Mutational analysis of a minibinder designed against Jg18926

The target is the Jg18926 protein from Ditrysia, a group of moths and butterflies, and the sequence used may be a single domain of it. Its binding site is mostly helical, with flanking loops, and mixes aromatic and aliphatic patches with many basic side chains. The binder has 68 residues in three helices. All structures and binding effects described here are computed, not measured, and may be mistaken.

Target sequence: MLTTTATVDEDVTHRVNTAWLRWRALSGVLCDNRMPLKTKGKVYKTAVRPALLYGAECWATKRTHEQKLHVNEMKMLRWAAGVTRLDKVRNEYIRGSYKVAPITDKMTEGRLRWYGHVMRRGDDHAVRKALALHEHKRRRGRPASTWWTTVAKDIKNANLIDVTTQDRESWRRKTRRADPK

Starting binder: NDEEVSDLIRIFLNKLYNHWLYPGEVTEDDIKSIKKVYEKTYKKLNKEEKKIIKKAYEEEMKEILERR

Backbone model:
């Protein structure tokens, strides 16, 4: 259930809790020592991680939100592998064994995909008009919505500044942050 | 404030979009919460903004129903 304020903090908490419920429902498979880690990774990516990522593409994301998702992803993966912090296995090795990209990469991919979806609509479309509401209320010194700022940073970091969103296949290809093979 | 209202609008429209892309991720509780977010957003808008939000909702719902 979303809270009455619908803040990003509360939405992130809800998604983490939902993902844990799915993880627990699948723990018979995920915690089975006979299951290869690559296979556990496939179950995680298809049945658990989508719950973590649902709605993340619209968040005005802060570092604390990314850290919360990252920490919980690593807890789930480590538990399924039977690895603790005392084993001193690095996060990169764990992810490599599961063939799972960092969740922050998947967040960026999803945010840029939804941005492309929105921007391919004309600026007189009702959804574009709705998203522009209250963006024009600020005048001086006040930053725009942090979501648009987050998208702008993603575009710059991915070298997409001069890339059009209008070619859907090209945009989706250039924004893809694939899990390892 | 304007940032809060902008956040509510974006969350609302994205959750409608996600019903289309990720139908297995949406629970009945999530649907009730989307309606709550819509109602709270709607109360914070003037008459012309309300028309825009309502039309955006109707267009997204139409696409959702056609795709499902």
């Amino acid at each position: 259930m979303l809270t009455t304020t619908a803040t990003v903090d509360e939405d992130v908490t809800h998604r983490v809790n939902t993902a844990w419920l799915r993880w627990r429902a699948l723990s018979g498979v995920l915690c089975d020592n006979r299951m290869p880690l690559k296979t556990k990774g496939k179950v995680y990516k298809t049945a658990v991680r989508p719950a973590l990522l649902y709605g993340a593409e619209c968040w005005a994301t802060k570092r604390t939100h990314e850290q919360k998702l990252h920490v919980n992803e690593m807890k789930m993966l480590r538990w399924a592998a039977g690895v603790t912090r005392l084993d001193k296995v690095r996060n990169e090795y764990i992810r490599g064994s599961y063939k799972v990209a960092p969740i922050t990469d998947k967040m960026t991919e999803g945010r840029l995909r939804w941005y492309g979806h929105v921007m391919r609509r004309g600026d007189d479309h009702a959804v574009r008009k709705a998203l522009a509401l209250h963006e024009h209320k600020r005048r001086r010194g006040r930053p725009a919505s942090t979501w648009w700022t987050t998208v702008a940073k993603d575009i710059k970091n991915a070298n997409l500044i001069d890339v059009t969103t209008q070619d859907r296949e090209s945009w989706r290809r250039k924004t893809r942050r694939a899990d390892p093979k | 404030n304007d940032e809060e209202v902008s956040d509510l609008i974006r969350i609302f429209l994205n959750k409608l979009y996600n019903h289309w892309l990720y139908p297995g991720e949406v629970t009945e509780d999530d649907i009730k919460s989307i309606k709550k977010v819509y109602e709270k957003t709607y109360k914070k808008l003037n008459k012309e903004e309300k028309k825009i939000i309502k039309k955006a909702y109707e267009e997204e719902m139409k696409e959702i129903l056609e795709r499902r």

In the starting model, the binder's first helix runs from target His134 past Trp114 to Tyr54. Its third helix lies against target Ala126, Val127, Ala130 and Leu133, and its second reaches the target's N-terminal region. Each variant is compared with the baseline, the best design up to that point, and mutations always refer to the binder.

With Glu60Asp, predicted affinity falls sharply. Glu60, in the third helix, forms a salt bridge with target Arg121 and rests against Val127, whereas the variant cannot be placed reliably. Aspartate keeps the charge but is a methylene shorter, so reach may matter here.

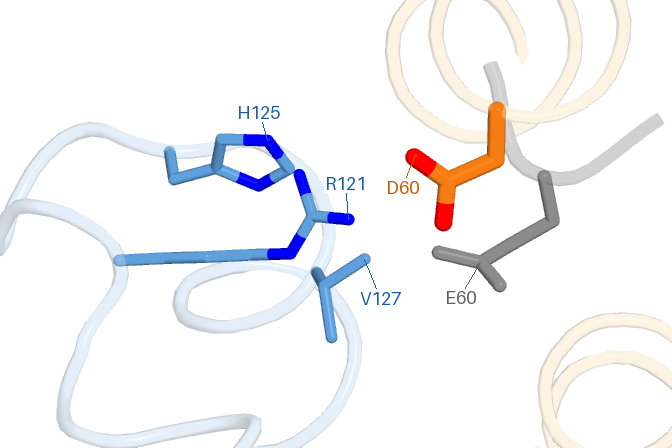
Glu60Asp beside target Arg121, His125 and Val127, with the old side chain gray, the new one orange and target residues blue, as in all close-ups. Only one of the repeated predictions is pictured each time, with dashes for its possible hydrogen bonds; a bond that most other predictions lack is treated as absent in the text.

Val5Ala/Ser33Leu/Lys40His leaves predicted affinity about level, and the baseline stays. Ala5 keeps little of valine's packing on target His134, Leu33 only grazes target Leu2 and Tyr54, and His40 adds a hydrogen bond to the backbone of target Thr4. The binder shifts, bringing its Trp20 against target Arg121 and His125 while its third helix loses packing on target Ala126 and Leu133. Gains and losses may cancel.

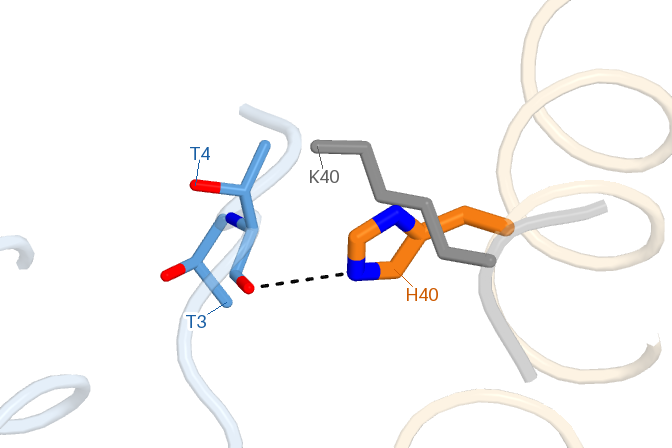
Lys40His near target Thr3 and Thr4, with the old binder laid onto the new pose.

Asp2Glu lowers predicted affinity. Asp2, at the start of the first helix, hydrogen-bonds to target His134 and lies against Lys137. The variant has no dependable pose, perhaps because the longer side chain carries its carboxylate past the histidine.

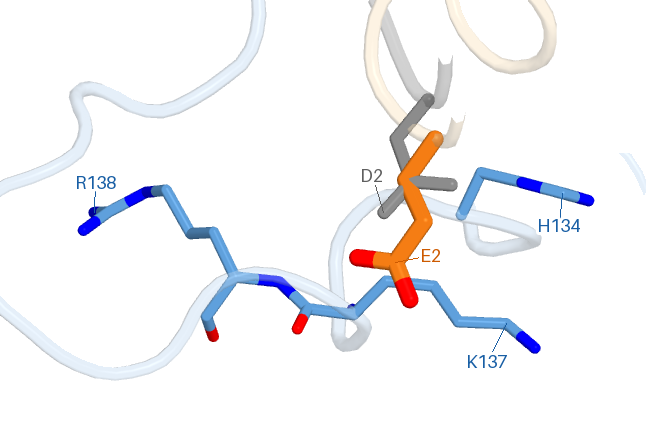
Asp2Glu with target His134, Lys137 and Arg138, the variant superposed on the earlier pose.

Predicted affinity falls with Glu3Leu. The neighbouring Glu3 has no consistent target partner, so no broken contact explains why the variant's placement becomes uncertain. Removing an acid near a basic surface, or from a helix N-terminus where it is stabilizing, could contribute.

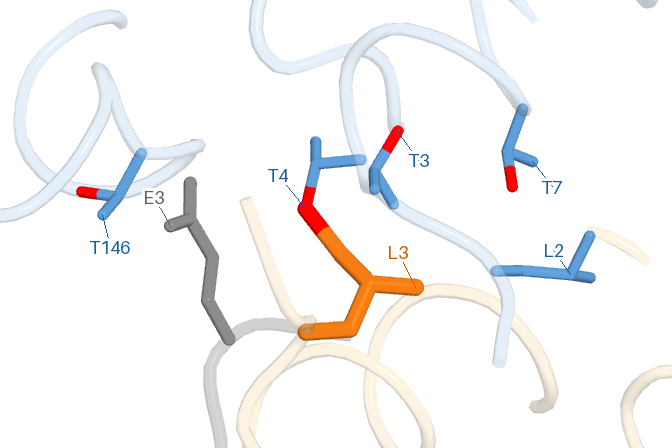
Glu3Leu with target Leu2, Thr3, Thr4, Thr7 and Thr146.

Lys40Ser raises predicted affinity and becomes the baseline. In the second helix, lysine lay against target Thr4, whereas serine contacts Leu2. Binder Asp7 now meets Thr4, Ile9 reaches target His134, and Arg10 hydrogen-bonds to the backbone of target Leu131. The smaller residue may let the first helix settle differently, although binder Asn14 loses its hydrogen bond to target Glu57 and binder Glu60 its salt bridge to target Arg121.

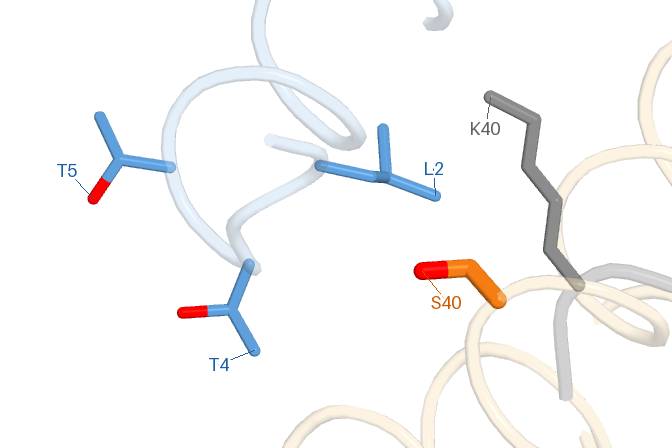
Lys40Ser beside target Leu2, Thr4 and Thr5.

Glu59Gln brings a steep fall in predicted affinity. Glu59, in the third helix, merely brushes target Ala126, yet its neutral counterpart leaves the binding mode unresolved. The contacts do not explain this.

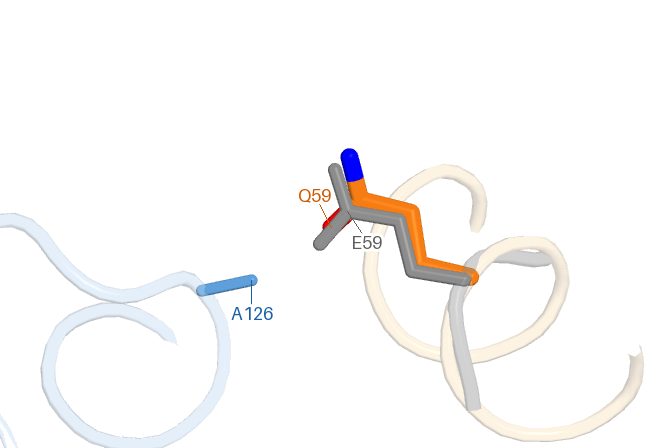
Glu59Gln near target Ala126, the variant superposed on the earlier pose.

For Val5His, predicted affinity drops markedly. Valine packs against target His134, which the new histidine hardly reaches. Binder Asp2 and Ile9 also lose their contacts with His134, and Arg10 moves its hydrogen bond from the backbone of target Leu131 to that of Cys58. A larger, polar ring seems to unsettle this end of the helix.

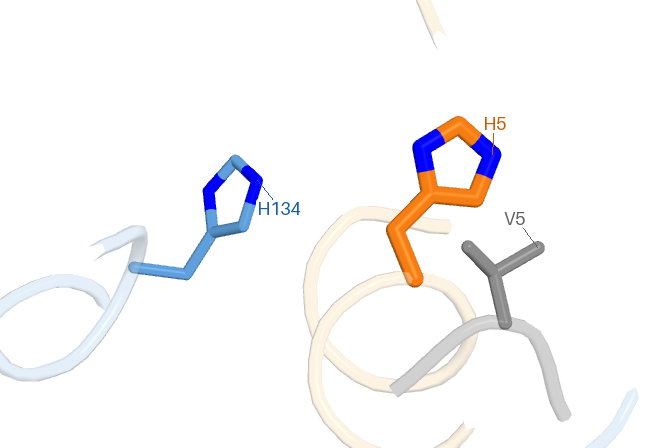
Val5His and target His134, with the old binder laid onto the new pose.

Arg10Leu/Asp30Leu/Glu60Leu is predicted to bind far more weakly. Arg10 hydrogen-bonds to the backbone of target Leu131 and Leu133, Asp30 pairs with target His14 and Arg15, and Glu60 grazes target Arg121. Leucine can form neither hydrogen bonds nor salt bridges through its side chain, and no reliable pose emerges, though no one mutation can be blamed.

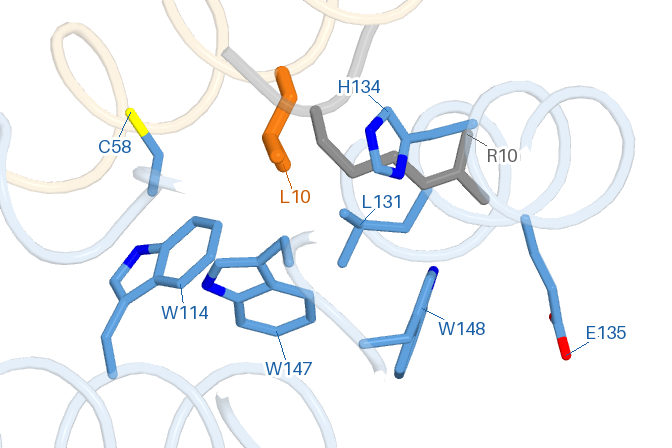
Arg10Leu among target Cys58, Trp114, Leu131, His134, Glu135, Trp147 and Trp148.

A large fall in predicted affinity follows Val5Tyr/Asn14Ser/Trp20Met. Along the first helix, Val5 contacts target His134, Asn14 contacts target Cys58 and Trp114, and Trp20 contacts target His117. The variant is not docked with confidence. Added bulk at position 5 or reduced packing at the other two could be responsible.

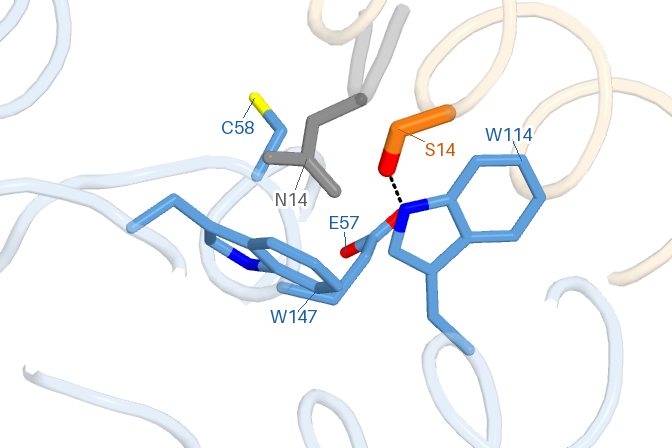
Asn14Ser beside target Glu57, Cys58, Trp114 and Trp147.

Val37Ile reduces predicted affinity. Either residue packs from the second helix onto target Leu2, but the extra methyl group appears to disturb the first helix. Binder Asn14 regains its hydrogen bond to target Glu57, while Ile9, Arg10 and Tyr17 lose contacts with target His134, Leu131 and Trp114, respectively.

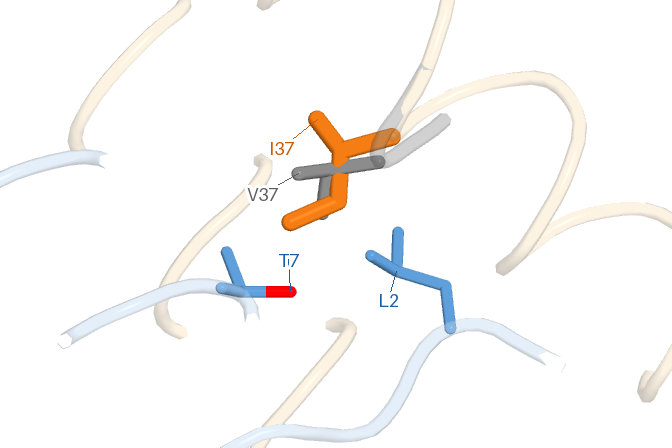
Val37Ile with target Leu2 and Thr7.

Predicted affinity rises with His19Met, which joins Ser40 in the baseline. Histidine, late in the first helix, scarcely meets target Tyr54, whereas methionine packs against it, as suits a flexible, nonpolar chain beside an aromatic ring. The pose shifts too: binder Asp2 and Val5 move from target His134 to Lys137, and binder Glu3 forms a salt bridge with target Arg139. The gain may therefore be partly indirect.

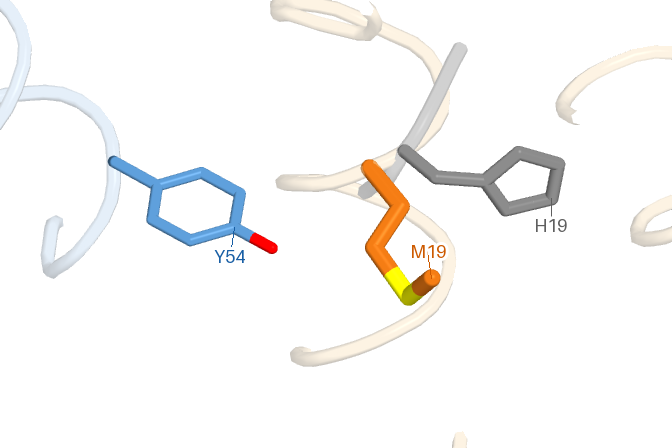
His19Met beside target Tyr54.

Ser40Glu/Glu59Gln/Glu63Asp increases predicted affinity, and all three mutations are carried forward. Ser40 has no stable partner after the shift, while Glu40 hydrogen-bonds to and packs against target Thr3. Asp63 preserves the salt bridge with target Arg121, and Gln59 only skims Arg121, Asp124 and Ala126. The Thr3 contact is a plausible source of the gain, but is not isolated. Glu59Gln was strongly unfavorable alone, so its effect appears to depend on context.

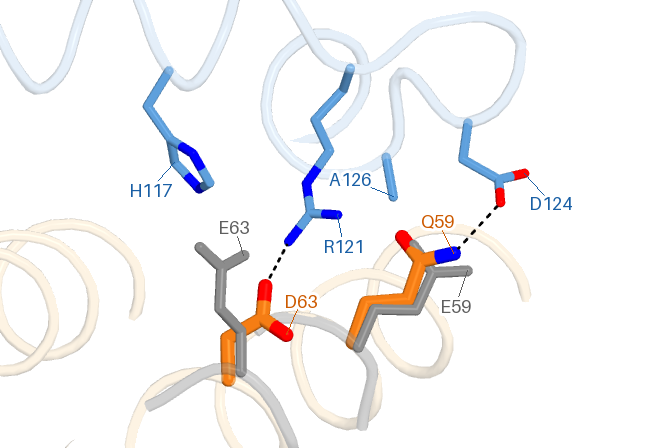
Glu59Gln and Glu63Asp near target His117, Arg121, Asp124 and Ala126.

With Asp2Ile/Glu3Met/Tyr17Phe, predicted affinity falls a long way. The two acids lose their salt bridges, Asp2 to target Lys137 and Glu3 to target Arg139 and Arg142. Phe17 still packs on target Cys58 and Trp114 but lacks tyrosine's hydrogen bond to the Arg111 backbone. The binder moves, and its Ser6 stops hydrogen-bonding to target His134. These polar losses probably add up, in unknown shares.

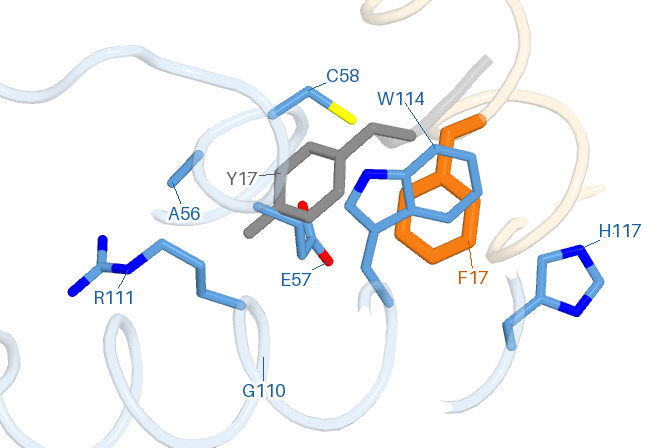
Tyr17Phe among target Ala56, Glu57, Cys58, Gly110, Arg111, Trp114 and His117.

Gly24Ser makes no appreciable difference to predicted affinity and is not kept. Neither residue, in the loop after the first helix, engages the target consistently, which fits the neutral result.

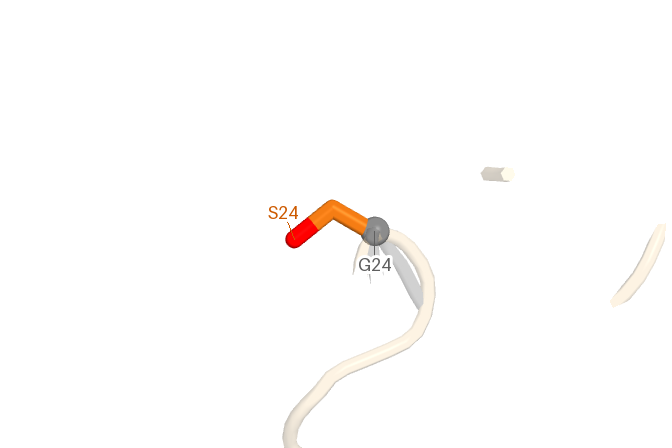
Gly24Ser, with no target residue close enough to be drawn.

Ser6Tyr/Val26Trp/Ile52Phe greatly lowers predicted affinity. Ser6 is closely hydrogen-bonded to target His134, Val26 grazes target Tyr54, and Ile52 sits on target Lys129 and Ala130. Each becomes a large aromatic residue and no convincing pose remains, suggesting crowding at one or more of these sites.

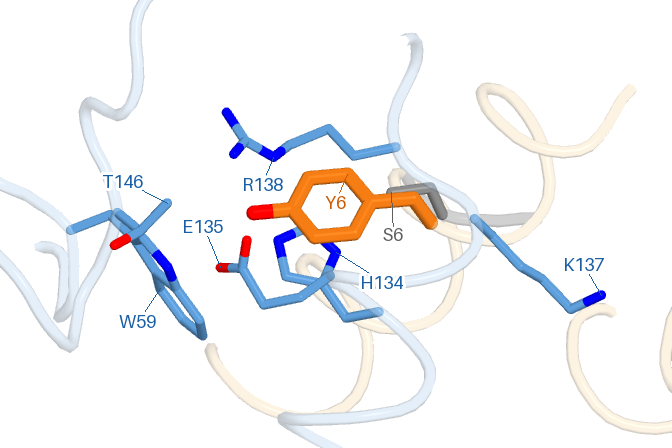
Ser6Tyr with target Trp59, His134, Glu135, Lys137, Arg138 and Thr146, the variant superposed on the earlier pose.

Predicted affinity falls heavily for Tyr17Phe/Leu21Ala/Glu49Gln. The mutations remove the hydroxyl that bonds to target Arg111, most of the side chain covering target Gly110, and the charge paired with target Lys137. The variant's position is left uncertain. Phe17 has now appeared in two much poorer variants, though never alone.

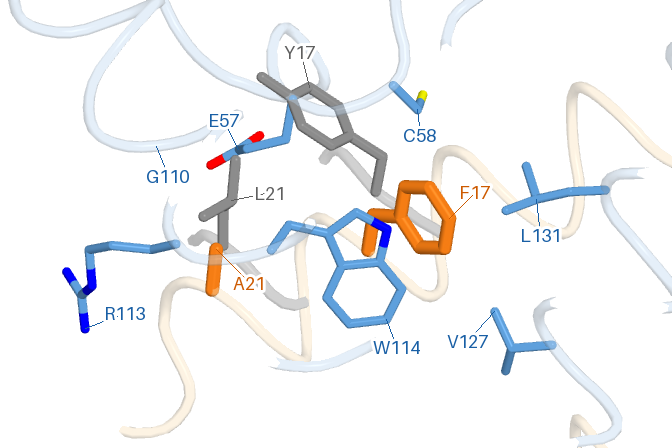
Tyr17Phe and Leu21Ala near target Glu57, Cys58, Gly110, Arg113, Trp114, Val127 and Leu131.

Leu8Ala/Met19His/Glu40Leu causes a large drop in predicted affinity. Restoring histidine gives up the packing on target Tyr54, and Leu40 cannot keep the hydrogen bond to target Thr3. Leu8 has no steady target contact but may support the binder's fold. The pose changes, separating binder Glu3 from target Arg139 and binder Leu13 from target Trp59. The result agrees with the earlier benefit of Met19 without isolating it.

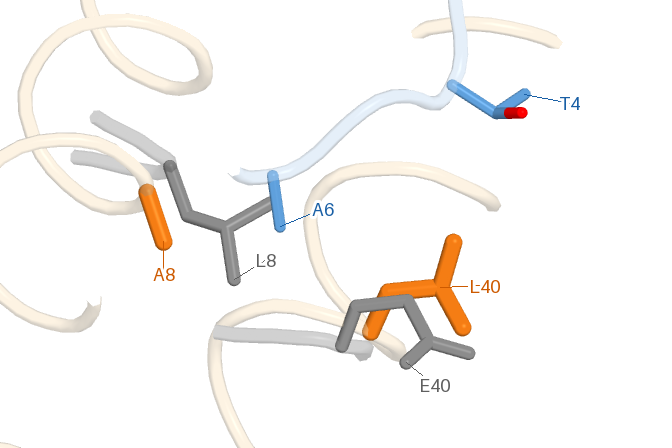
Glu40Leu and Leu8Ala near target Thr4 and Ala6, with the old binder laid onto the new pose.

Under Glu49Leu, predicted affinity declines. Leucine keeps the third helix's packing on target Leu133 but forfeits the salt bridge to Lys137. Binder Val5 also leaves Lys137, and binder Ser6 loses a hydrogen bond to target His134, so the charge may help organize this corner of the interface.

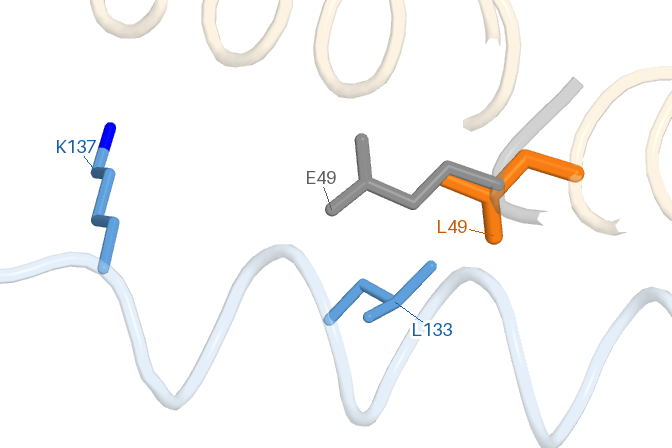
Glu49Leu beside target Leu133 and Lys137.

The best design overall is His19Met/Lys40Glu/Glu59Gln/Glu63Asp relative to the start. Its predicted affinity is far higher, and its interface is modelled with confidence.

Final binder: NDEEVSDLIRIFLNKLYNMWLYPGEVTEDDIKSIKKVYEETYKKLNKEEKKIIKKAYEQEMKDILERR

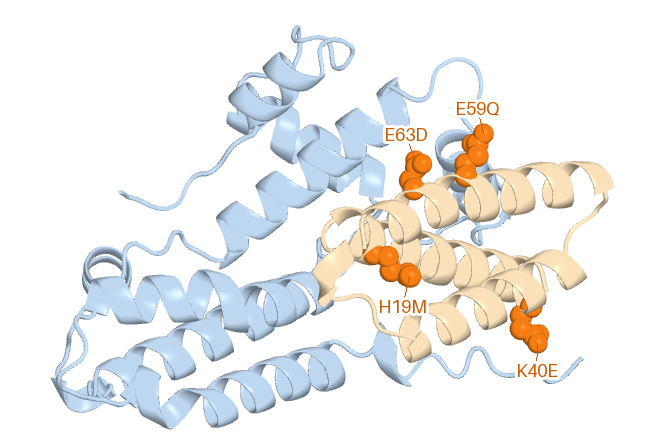
The final complex, with the target pale blue, the binder pale orange and side chains that differ from the start as orange spheres.

The predictions favor a binder that meets this target's basic residues with acids: Asp2 and Glu49 for target Lys137, Glu3 for target Arg139 and Arg142, and Glu60 and Asp63 for target Arg121. Length matters as well as charge, since exchanging aspartate and glutamate at position 2 or 60 was unfavorable in the starting design. The first helix carries much of the interface, with compact Val5 and Ser6 near target Lys137 and His134, Arg10 and Leu13 on target Trp59, Tyr17 and Trp20 around target Trp114, and nonpolar Met19 on target Tyr54. In the third helix, aliphatic Ile52, Ile53 and Ala56 cover the target surface from Ala126 to Leu133. At position 40, the favored designs carry serine or, with target Thr3 in reach, glutamate. The models argue against extra bulk at positions 5 and 37 and against hydrophobic replacements for acids 3 and 49. More tentatively, because these changes came in groups, they also disfavor enlarging Ser6 and removing the hydroxyl of Tyr17.